# Side-chain replacements in a minibinder against Devosia TrmB

The binder covers a largely helical surface of TrmB, the tRNA (guanosine(46)-N7)-methyltransferase of Devosia, together with neighbouring strands and loops. Aliphatic and aromatic side chains lie there among charged and polar ones.

Target sequence: MFPDAEQIIIEIGYGGGEHLALEAGRHPETGYIGCEVFTGGIGKMVQTIAAEGLSNIRLFTDDALKLLMELPDASVDEVYLLYPDPWPKTRHHKRRFVSPTTLGELARVIRPGGVFHFASDIEDYANWTLAHVVRAPEFRFAPEKPGGWHEPYPGWEATRYEQKARREGRLISFYFSFTRV

Starting binder: QERYISVLKFLEAFEEAEEESDEEDEDEALERFVRELRRRYLDEEEEEGRDKRISLSEFFRLRRRFRRR

Computed backbone of the complex, before any changes:
């Protein structure tokens, strides 16, 4: 709940919180909801929030679908799903976050004109995400522009690991933005 | 640097997504898009197992073409 925020953004799977903390510090007028189940990451995020005095972050420590189900219709401007667990074995694909159910909740929660962002370095998950989103009439691919799907989003601050891996040619990522229509 | 995806793998994921869906209505534009992907990239006269790749630019351009109709 952010009564004075200009916009609300969700980051699903914030890991150790480096990206979330950086964004929240740069945009004090934005409310952030961080969602993570990894205990080590949650602990680190809490320490960073306290150490840096961040007041615009709320944390949810359970399954992101449960978070979405608790949110009002059209209450969120952007949702980021960054490097979700890929579950490469076919029998585990039902564990992938992107699904008809979660896309339905994303479509409900994200306001018209808002955006669902996805990043992965796993081609099969990128294919999976495209295959699911093409079936979701509430989403359109963001306007095509240089870097819109194969370069970081505008304003993205890559982690130190990502920056090093890219300079060394080891990390190739897919970046999608889907506009809620 | 342009990104590419496997058309065969995309279509396999598309079929898996269809099995998860309870929708009965067909999206005609979506069906035409998928049919065109098969026609362009999974030519039956080329041997099975051939896996052609599509650029993301072409993928999204093709999807937009059929969605407008």
């Amino acid at each position: 709940m952010f009564p004075d925020a200009e916009q609300i953004i969700i980051e699903i799977g914030y890991g150790g919180g480096e990206h979330l903390a950086l964004e929240a510090g740069r945009h004090p007028e934005t409310g952030y909801i961080g969602c993570e189940v990894f205990t080590g990451g949650i602990g680190k995020m809490v320490q960073t929030i306290a150490a840096e005095g961040l007041s615009n972050i709320r944390l949810f420590t359970d399954d992101a679908l449960k978070l979405l189900m608790e949110l009002p219709d059209a209450s969120v401007d952007e949702v980021y799903l960054l490097y979700p667990d890929p579950w490469p074995k076919t029998r585990h694909h039902k564990r992938r976050f992107v699904s008809p159910t979660t896309l339905g909740e994303l479509a409900r929660v994200i306001r018209p004109g808002g955006v669902f962002h996805f990043a992965s370095d796993i081609e099969d998950y990128a294919n999976w995400t495209l295959a699911h989103v093409v079936r979701a009439p509430e989403f359109r691919f963001a306007p095509e522009k240089p870097g819109g799907w194969h370069e970081p989003y505008p304003g993205w601050e890559a982690t130190r690991y990502e920056q090093k891996a890219r300079r060394e040619g080891r990390l190739i990522s897919f970046y999608f933005s889907f506009t809620r229509v | 640097q342009e990104r590419y995806i496997s058309v065969l793998k995309f279509l396999e994921a598309f079929e898996e997504a269809e099995e998860e869906s309870d929708e009965e209505d067909e999206d005609e534009a979506l069906e035409r898009f998928v049919r065109e992907l098969r026609r362009r990239y999974l030519d039956e006269e080329e041997e099975e197992g051939r896996d052609k790749r599509i650029s993301l630019s072409e993928f999204f351009r093709l999807r937009r073409r059929f969605r407008r109709r």

The binder has 69 residues, and every higher residue number below belongs to the target. Its first helix lies along target Trp128 to Arg135, its second touches Val134 and Arg135, and its third meets Phe141, Trp149, Phe174 and Phe176. All structures and outcomes here are computed predictions, plausible but untested by experiment. Each candidate is compared with the reference, the best design up to that point.

## 1. Positions 25, 56 and 63

If aspartate 25 to glutamate, leucine 56 to isoleucine and arginine 63 to phenylalanine are introduced, the predicted verdict for binding is improvement. In the third helix, Ile56 keeps leucine's contacts with Trp149, Phe174 and Phe176, while Phe63 trades a hydrogen bond to the Val134 backbone for packing against that residue. Loop position 25 has no steady partner, and binder Ile5 gains Phe174. Added nonpolar contact may explain the gain, although no replacement is isolated. All three are carried forward.

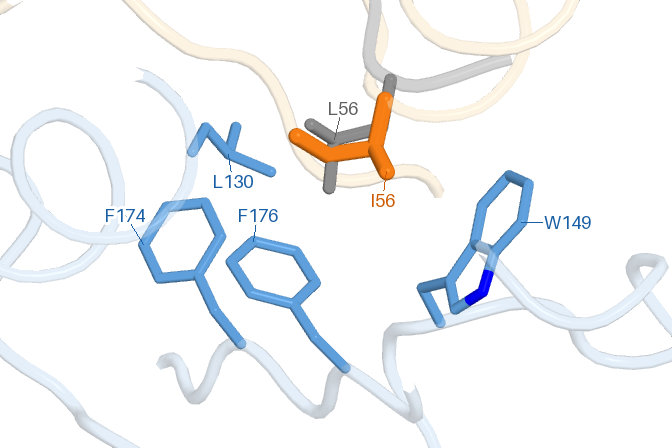
Leucine 56 (gray) to isoleucine (orange), with target Leu130, Trp149, Phe174 and Phe176 in blue. These views use one predicted model apiece and draw its polar contacts as dashes; the discussion ignores those that don't recur across predictions.

## 2. Positions 1, 2 and 14

Changing glutamine 1 to tryptophan, glutamate 2 to isoleucine and phenylalanine 14 to glutamate is predicted to reduce affinity sharply relative to the reference. Previously, Gln1 makes a backbone hydrogen bond to His150, Glu2 grazes it, and Phe14 in the first helix rests on Val134 and Arg135. The candidate cannot be placed reliably and is dropped. A charge beside nonpolar Val134 is one possible cause.

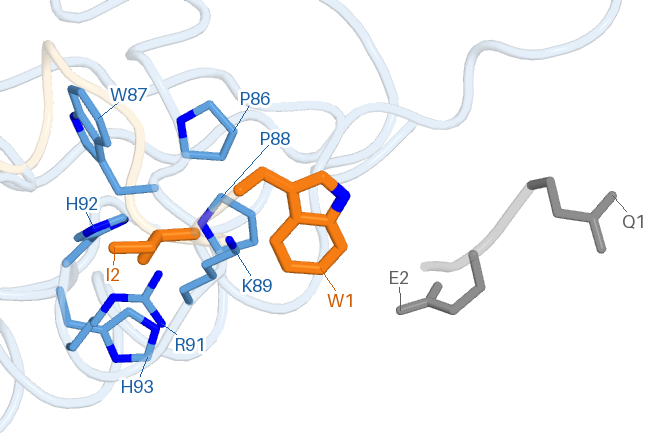
Glutamine 1 to tryptophan and glutamate 2 to isoleucine, overlaid on the reference pose near target Pro86 to His93.

## 3. Positions 56, 57 and 69

With isoleucine 56 to phenylalanine, serine 57 to lysine and arginine 69 to leucine applied, binding is expected to be greatly reduced. Phe56 retains Trp149 but loses Phe174 and Phe176, and binder Phe59 leaves Leu130, suggesting that the ring fits this site poorly. Positions 57 and 69 lose their faint contacts. Despite a new salt bridge from Lys9 to Asp124, the reference stands.

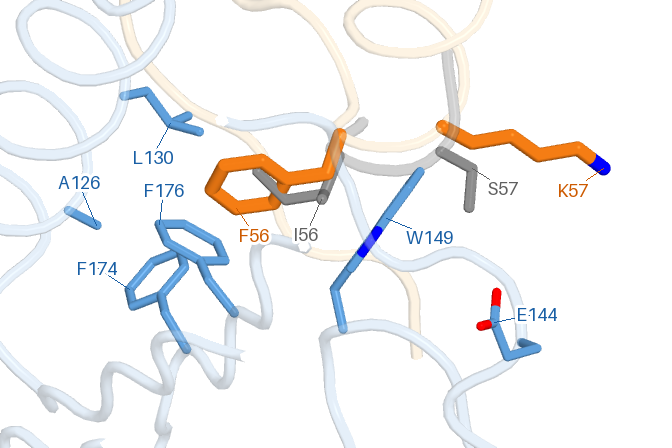
Isoleucine 56 to phenylalanine and serine 57 to lysine, with target Glu144, Trp149, Phe174 and Phe176.

## 4. Positions 45 and 60

If glutamate 45 to alanine and phenylalanine 60 to isoleucine are introduced, modelled binding improves. Ile60 in the third helix keeps Phe141 and Trp149 while giving up Leu130, and binder Arg64 gains a hydrogen bond to the Phe141 backbone. The smaller side chain may let the helix settle better, though Ala45, away from the interface, could also contribute. Both replacements enter the reference.

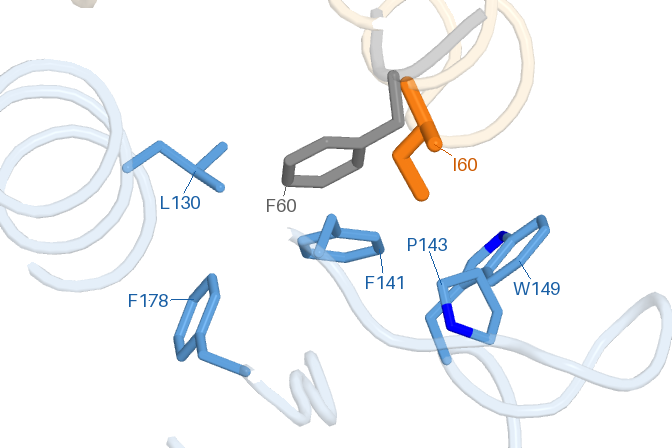
Phenylalanine 60 to isoleucine, with target Leu130, Phe141 and Trp149.

## 5. Positions 5 and 69

Changing isoleucine 5 to asparagine and arginine 69 to lysine is predicted to lower affinity greatly. No dependable binding arrangement emerges, and neither change is kept. In the reference, Ile5 on the first strand lies against Asn127 and Phe174, whereas terminal Arg69 only brushes Arg140. Losing the hydrophobic side chain at position 5 is therefore the likelier cause.

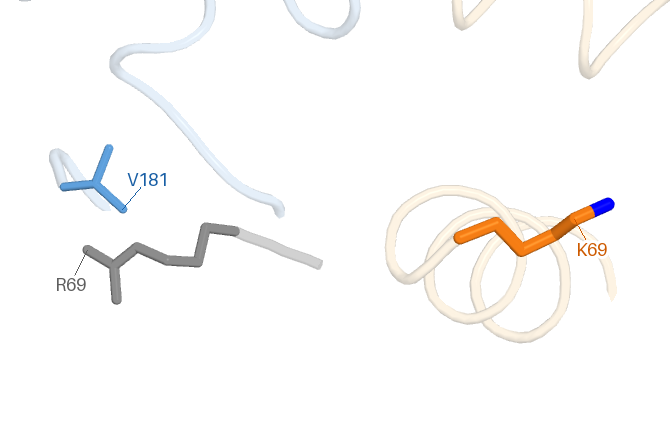
Arginine 69 to lysine, overlaid on the reference pose near target Val181.

## 6. Positions 9 and 14

With lysine 9 to glycine and phenylalanine 14 to aspartate applied, computed binding is much weaker. Lys9 lightly touches Asp124 and Asn127 in the reference, and Phe14 covers Val134 and Arg135. The candidate has no trustworthy placement and is discarded. Glycine could loosen the first helix, or a carboxylate could be poorly accommodated beside Val134.

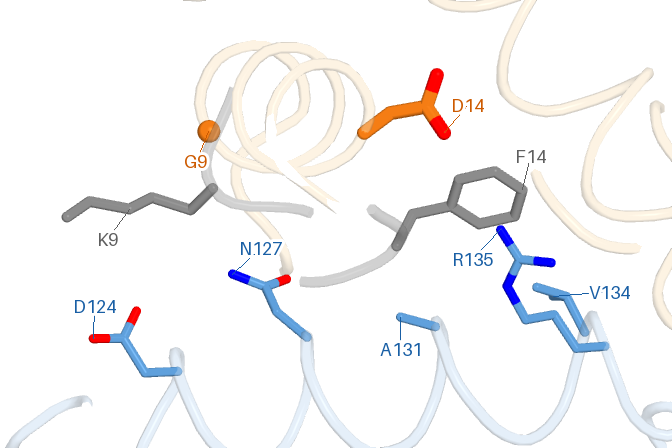
Lysine 9 to glycine and phenylalanine 14 to aspartate, overlaid on the reference pose with target Asp124, Asn127, Val134 and Arg135.

## 7. Positions 14, 30 and 57

If phenylalanine 14 to isoleucine, leucine 30 to glutamate and serine 57 to asparagine are introduced, the predicted verdict is severe impairment. Ile14 contacts Ala131 and Arg135, Glu30 in the second helix forms a salt bridge with Arg135, and Asn57 hydrogen-bonds to Trp149. However, positions 14 and 30 both lose Val134, which probably costs more than the polar contacts return. The reference is retained.

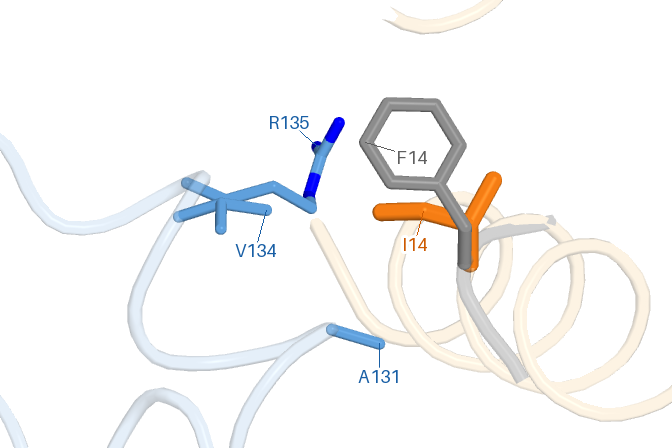
Phenylalanine 14 to isoleucine, with target Ala131, Val134 and Arg135.

## 8. Positions 20, 26 and 64

Changing glutamate 20 to methionine, glutamate 26 to proline and arginine 64 to glutamate is predicted to enhance affinity over the reference. Met20 in the first helix gives up a hydrogen bond to His132 but stays against Pro100 and Trp128, whose rings may prefer a nonpolar neighbour. Pro26 makes no steady contact but could stiffen its loop. Position 64 loses its hydrogen bond to Phe141, and binder Glu18 its salt bridge to Arg135, so the contacts explain the gain only partly. All three are adopted.

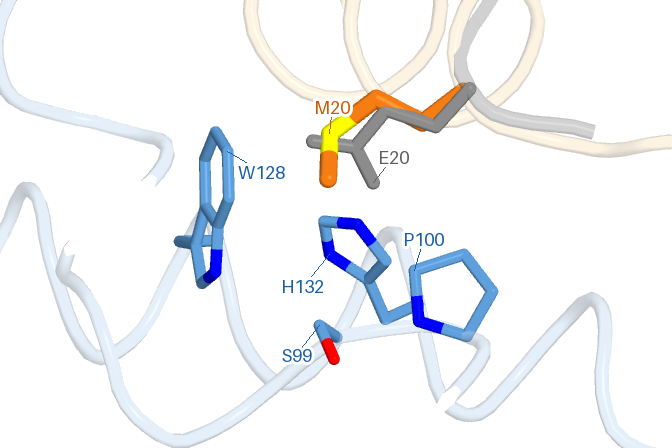
Glutamate 20 to methionine, with target Ser99, Pro100, Trp128 and His132.

## 9. Positions 9, 15 and 36

With lysine 9 to glycine, glutamate 15 to aspartate and glutamate 36 to isoleucine applied, binding is expected to be roughly maintained. Gly9 still skims Asn127, while positions 15 and 36 have no lasting contact. The reference stays, but tolerance of glycine here points to Asp14 as the main liability in candidate 6.

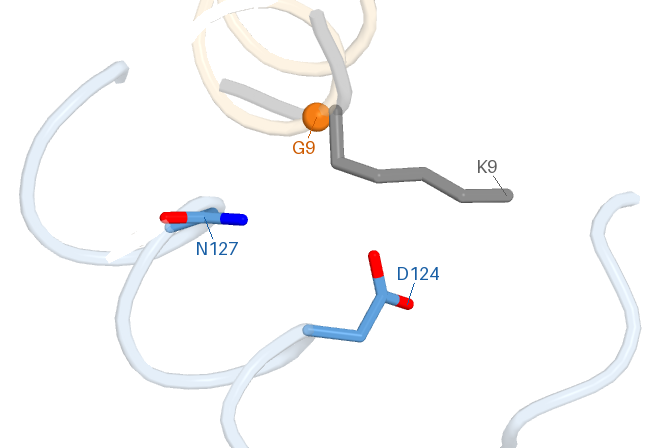
Lysine 9 to glycine, with target Asp124 and Asn127.

## 10. Positions 6 and 10

If serine 6 to lysine and phenylalanine 10 to tyrosine are introduced, modelled binding deteriorates greatly. Lys6 on the first strand keeps the backbone hydrogen bond to Glu123, and Tyr10 in the first helix still meets Leu130 and Ala131. Nearby, binder Arg3 loses its hydrogen bond to Ser173, and Ile5 loses Glu123 and Asn127. Either the added hydroxyl or the longer lysine may displace this segment, and neither is kept.

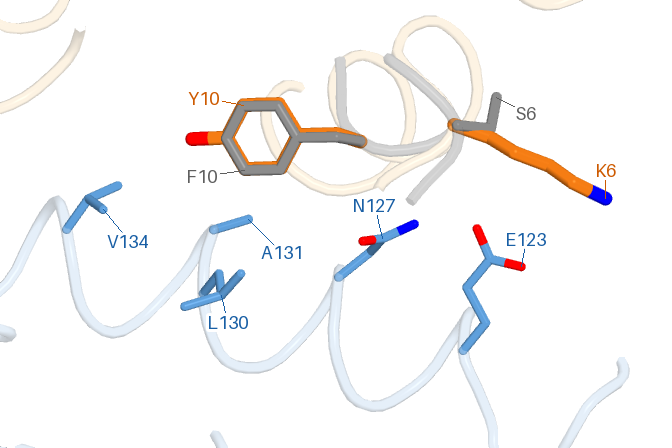
Serine 6 to lysine and phenylalanine 10 to tyrosine, with target Glu123, Asn127, Leu130 and Ala131.

## 11. Positions 9, 14 and 30

Changing lysine 9 to glycine, phenylalanine 14 to alanine and leucine 30 to valine is predicted to leave affinity about the same. Gly9 remains peripheral, and Ala14 leaves Val134 and scarcely reaches Ala131, but Val30 still covers Val134 and Arg135. The ring at position 14 thus appears dispensable, at least while position 30 stays nonpolar. The reference is unchanged.

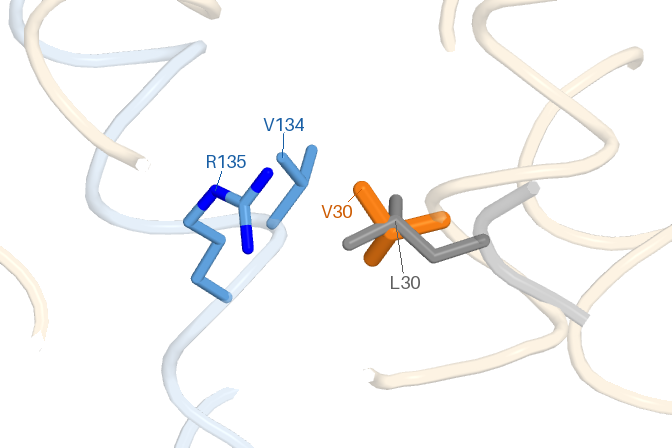
Leucine 30 to valine, with target Val134 and Arg135.

## 12. Positions 28 and 32

With glutamate 28 to alanine and arginine 32 to glutamate applied, predicted binding is essentially maintained. Neither second-helix position engages the target steadily before or after, which probably explains why their charges matter little. The replacements are not carried forward.

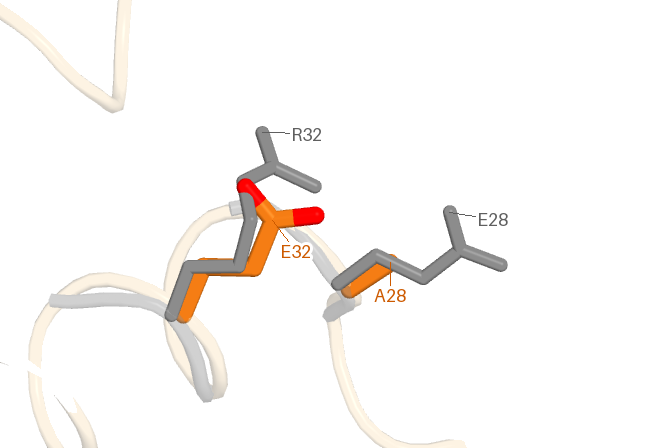
Glutamate 28 to alanine and arginine 32 to glutamate, with no target residue near enough to show.

## 13. Positions 18, 30 and 33

If glutamate 18 to histidine, leucine 30 to valine and phenylalanine 33 to leucine are introduced, the computed verdict is no appreciable change. His18 keeps its contact with Arg135 and adds a hydrogen bond. Val30 holds Val134 but loses Arg135, which binder Phe14 picks up, and Leu33 just reaches Val134. These shifts seem to balance, and the reference remains.

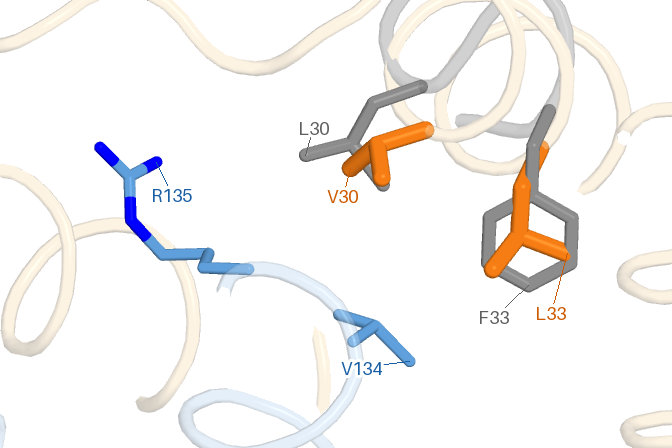
Leucine 30 to valine and phenylalanine 33 to leucine, with target Val134 and Arg135.

## 14. Positions 10, 16 and 18

Changing phenylalanine 10 to glutamine, glutamate 16 to alanine and glutamate 18 to valine is predicted to reduce affinity drastically. The candidate finds no reliable pose and is set aside. It removes the ring that rests on Leu130 and Ala131, the glutamate that hydrogen-bonds to His93 and contacts Trp128, and the glutamate beside Arg135. Any of these first-helix losses could contribute.

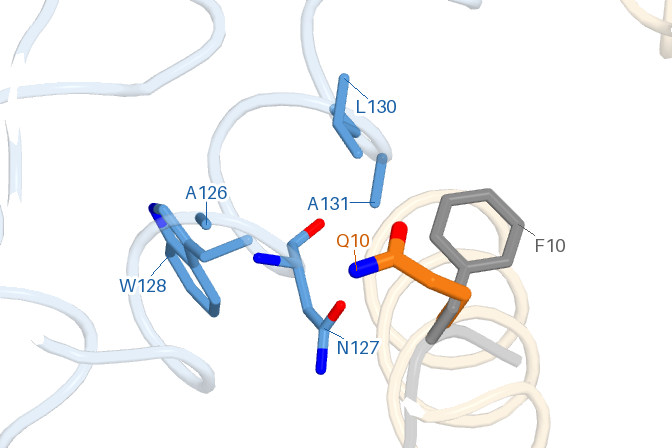
Phenylalanine 10 to glutamine, overlaid on the reference pose with target Asn127, Trp128, Leu130 and Ala131.

## 15. Positions 64 and 67

With glutamate 64 to methionine and arginine 67 to aspartate applied, binding is expected to stay about level. Met64 loses a marginal contact with Phe141. Asp67 removes a positive charge close to Arg140 but also most of the packing there, so the effects may cancel. Neither replacement is retained.

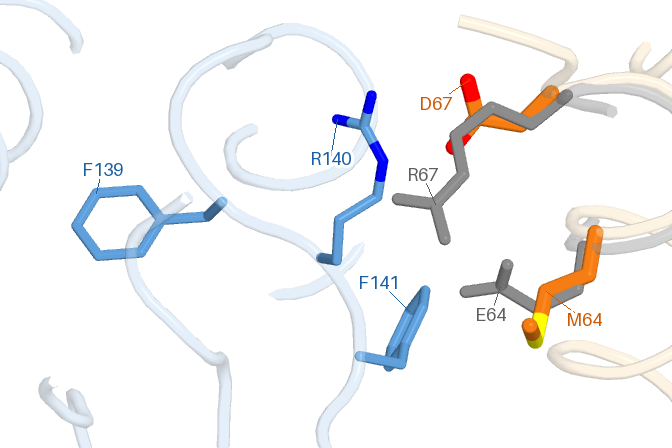
Glutamate 64 to methionine and arginine 67 to aspartate, with target Phe139, Arg140 and Phe141.

## The resulting design and the target's preferences

Candidate 8 is the best overall, with a confidently modelled interface and far better predicted binding than the start. It combines Met20, Glu25, Pro26, Ala45, Ile56, Ile60, Phe63 and Glu64.

Final binder: QERYISVLKFLEAFEEAEEMSDEEEPDEALERFVRELRRRYLDEAEEEGRDKRISISEFIRLFERFRRR

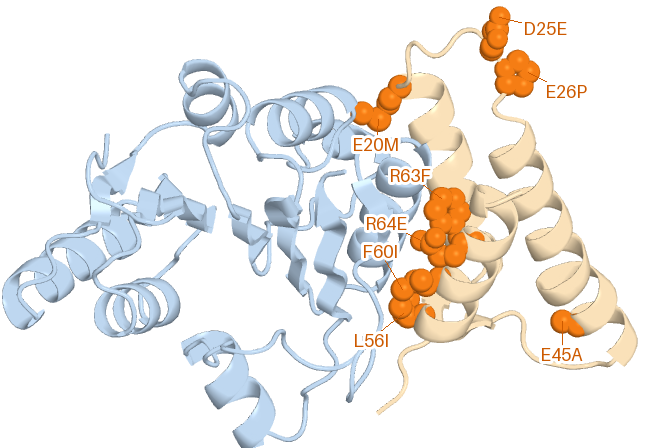
The final complex, with the target pale blue, the binder pale orange and side chains that differ from the start as orange spheres.

The predictions favor broad nonpolar coverage: isoleucines at binder positions 56 and 60 against the aromatic cluster around target Trp149, phenylalanine at 63 and leucine or valine at 30 over Val134, and methionine at 20 beside Pro100 and Trp128. They also favor keeping Ile5 against Phe174 and Phe10 against Leu130 and Ala131. Polar contacts persist around these, from binder Arg3 to target Ser173, Ser6 and Arg53 to Glu123, and Glu16 to His93.

Positions 9, 15, 28, 32 and 36 appear tolerant, and position 14 accepts alanine. The predictions argue against acidic residues at 14, more polar ones at 5 or 10, phenylalanine at 56, and uncovering Val134 in exchange for a salt bridge. Because every candidate combines replacements, these single-position preferences remain inferences.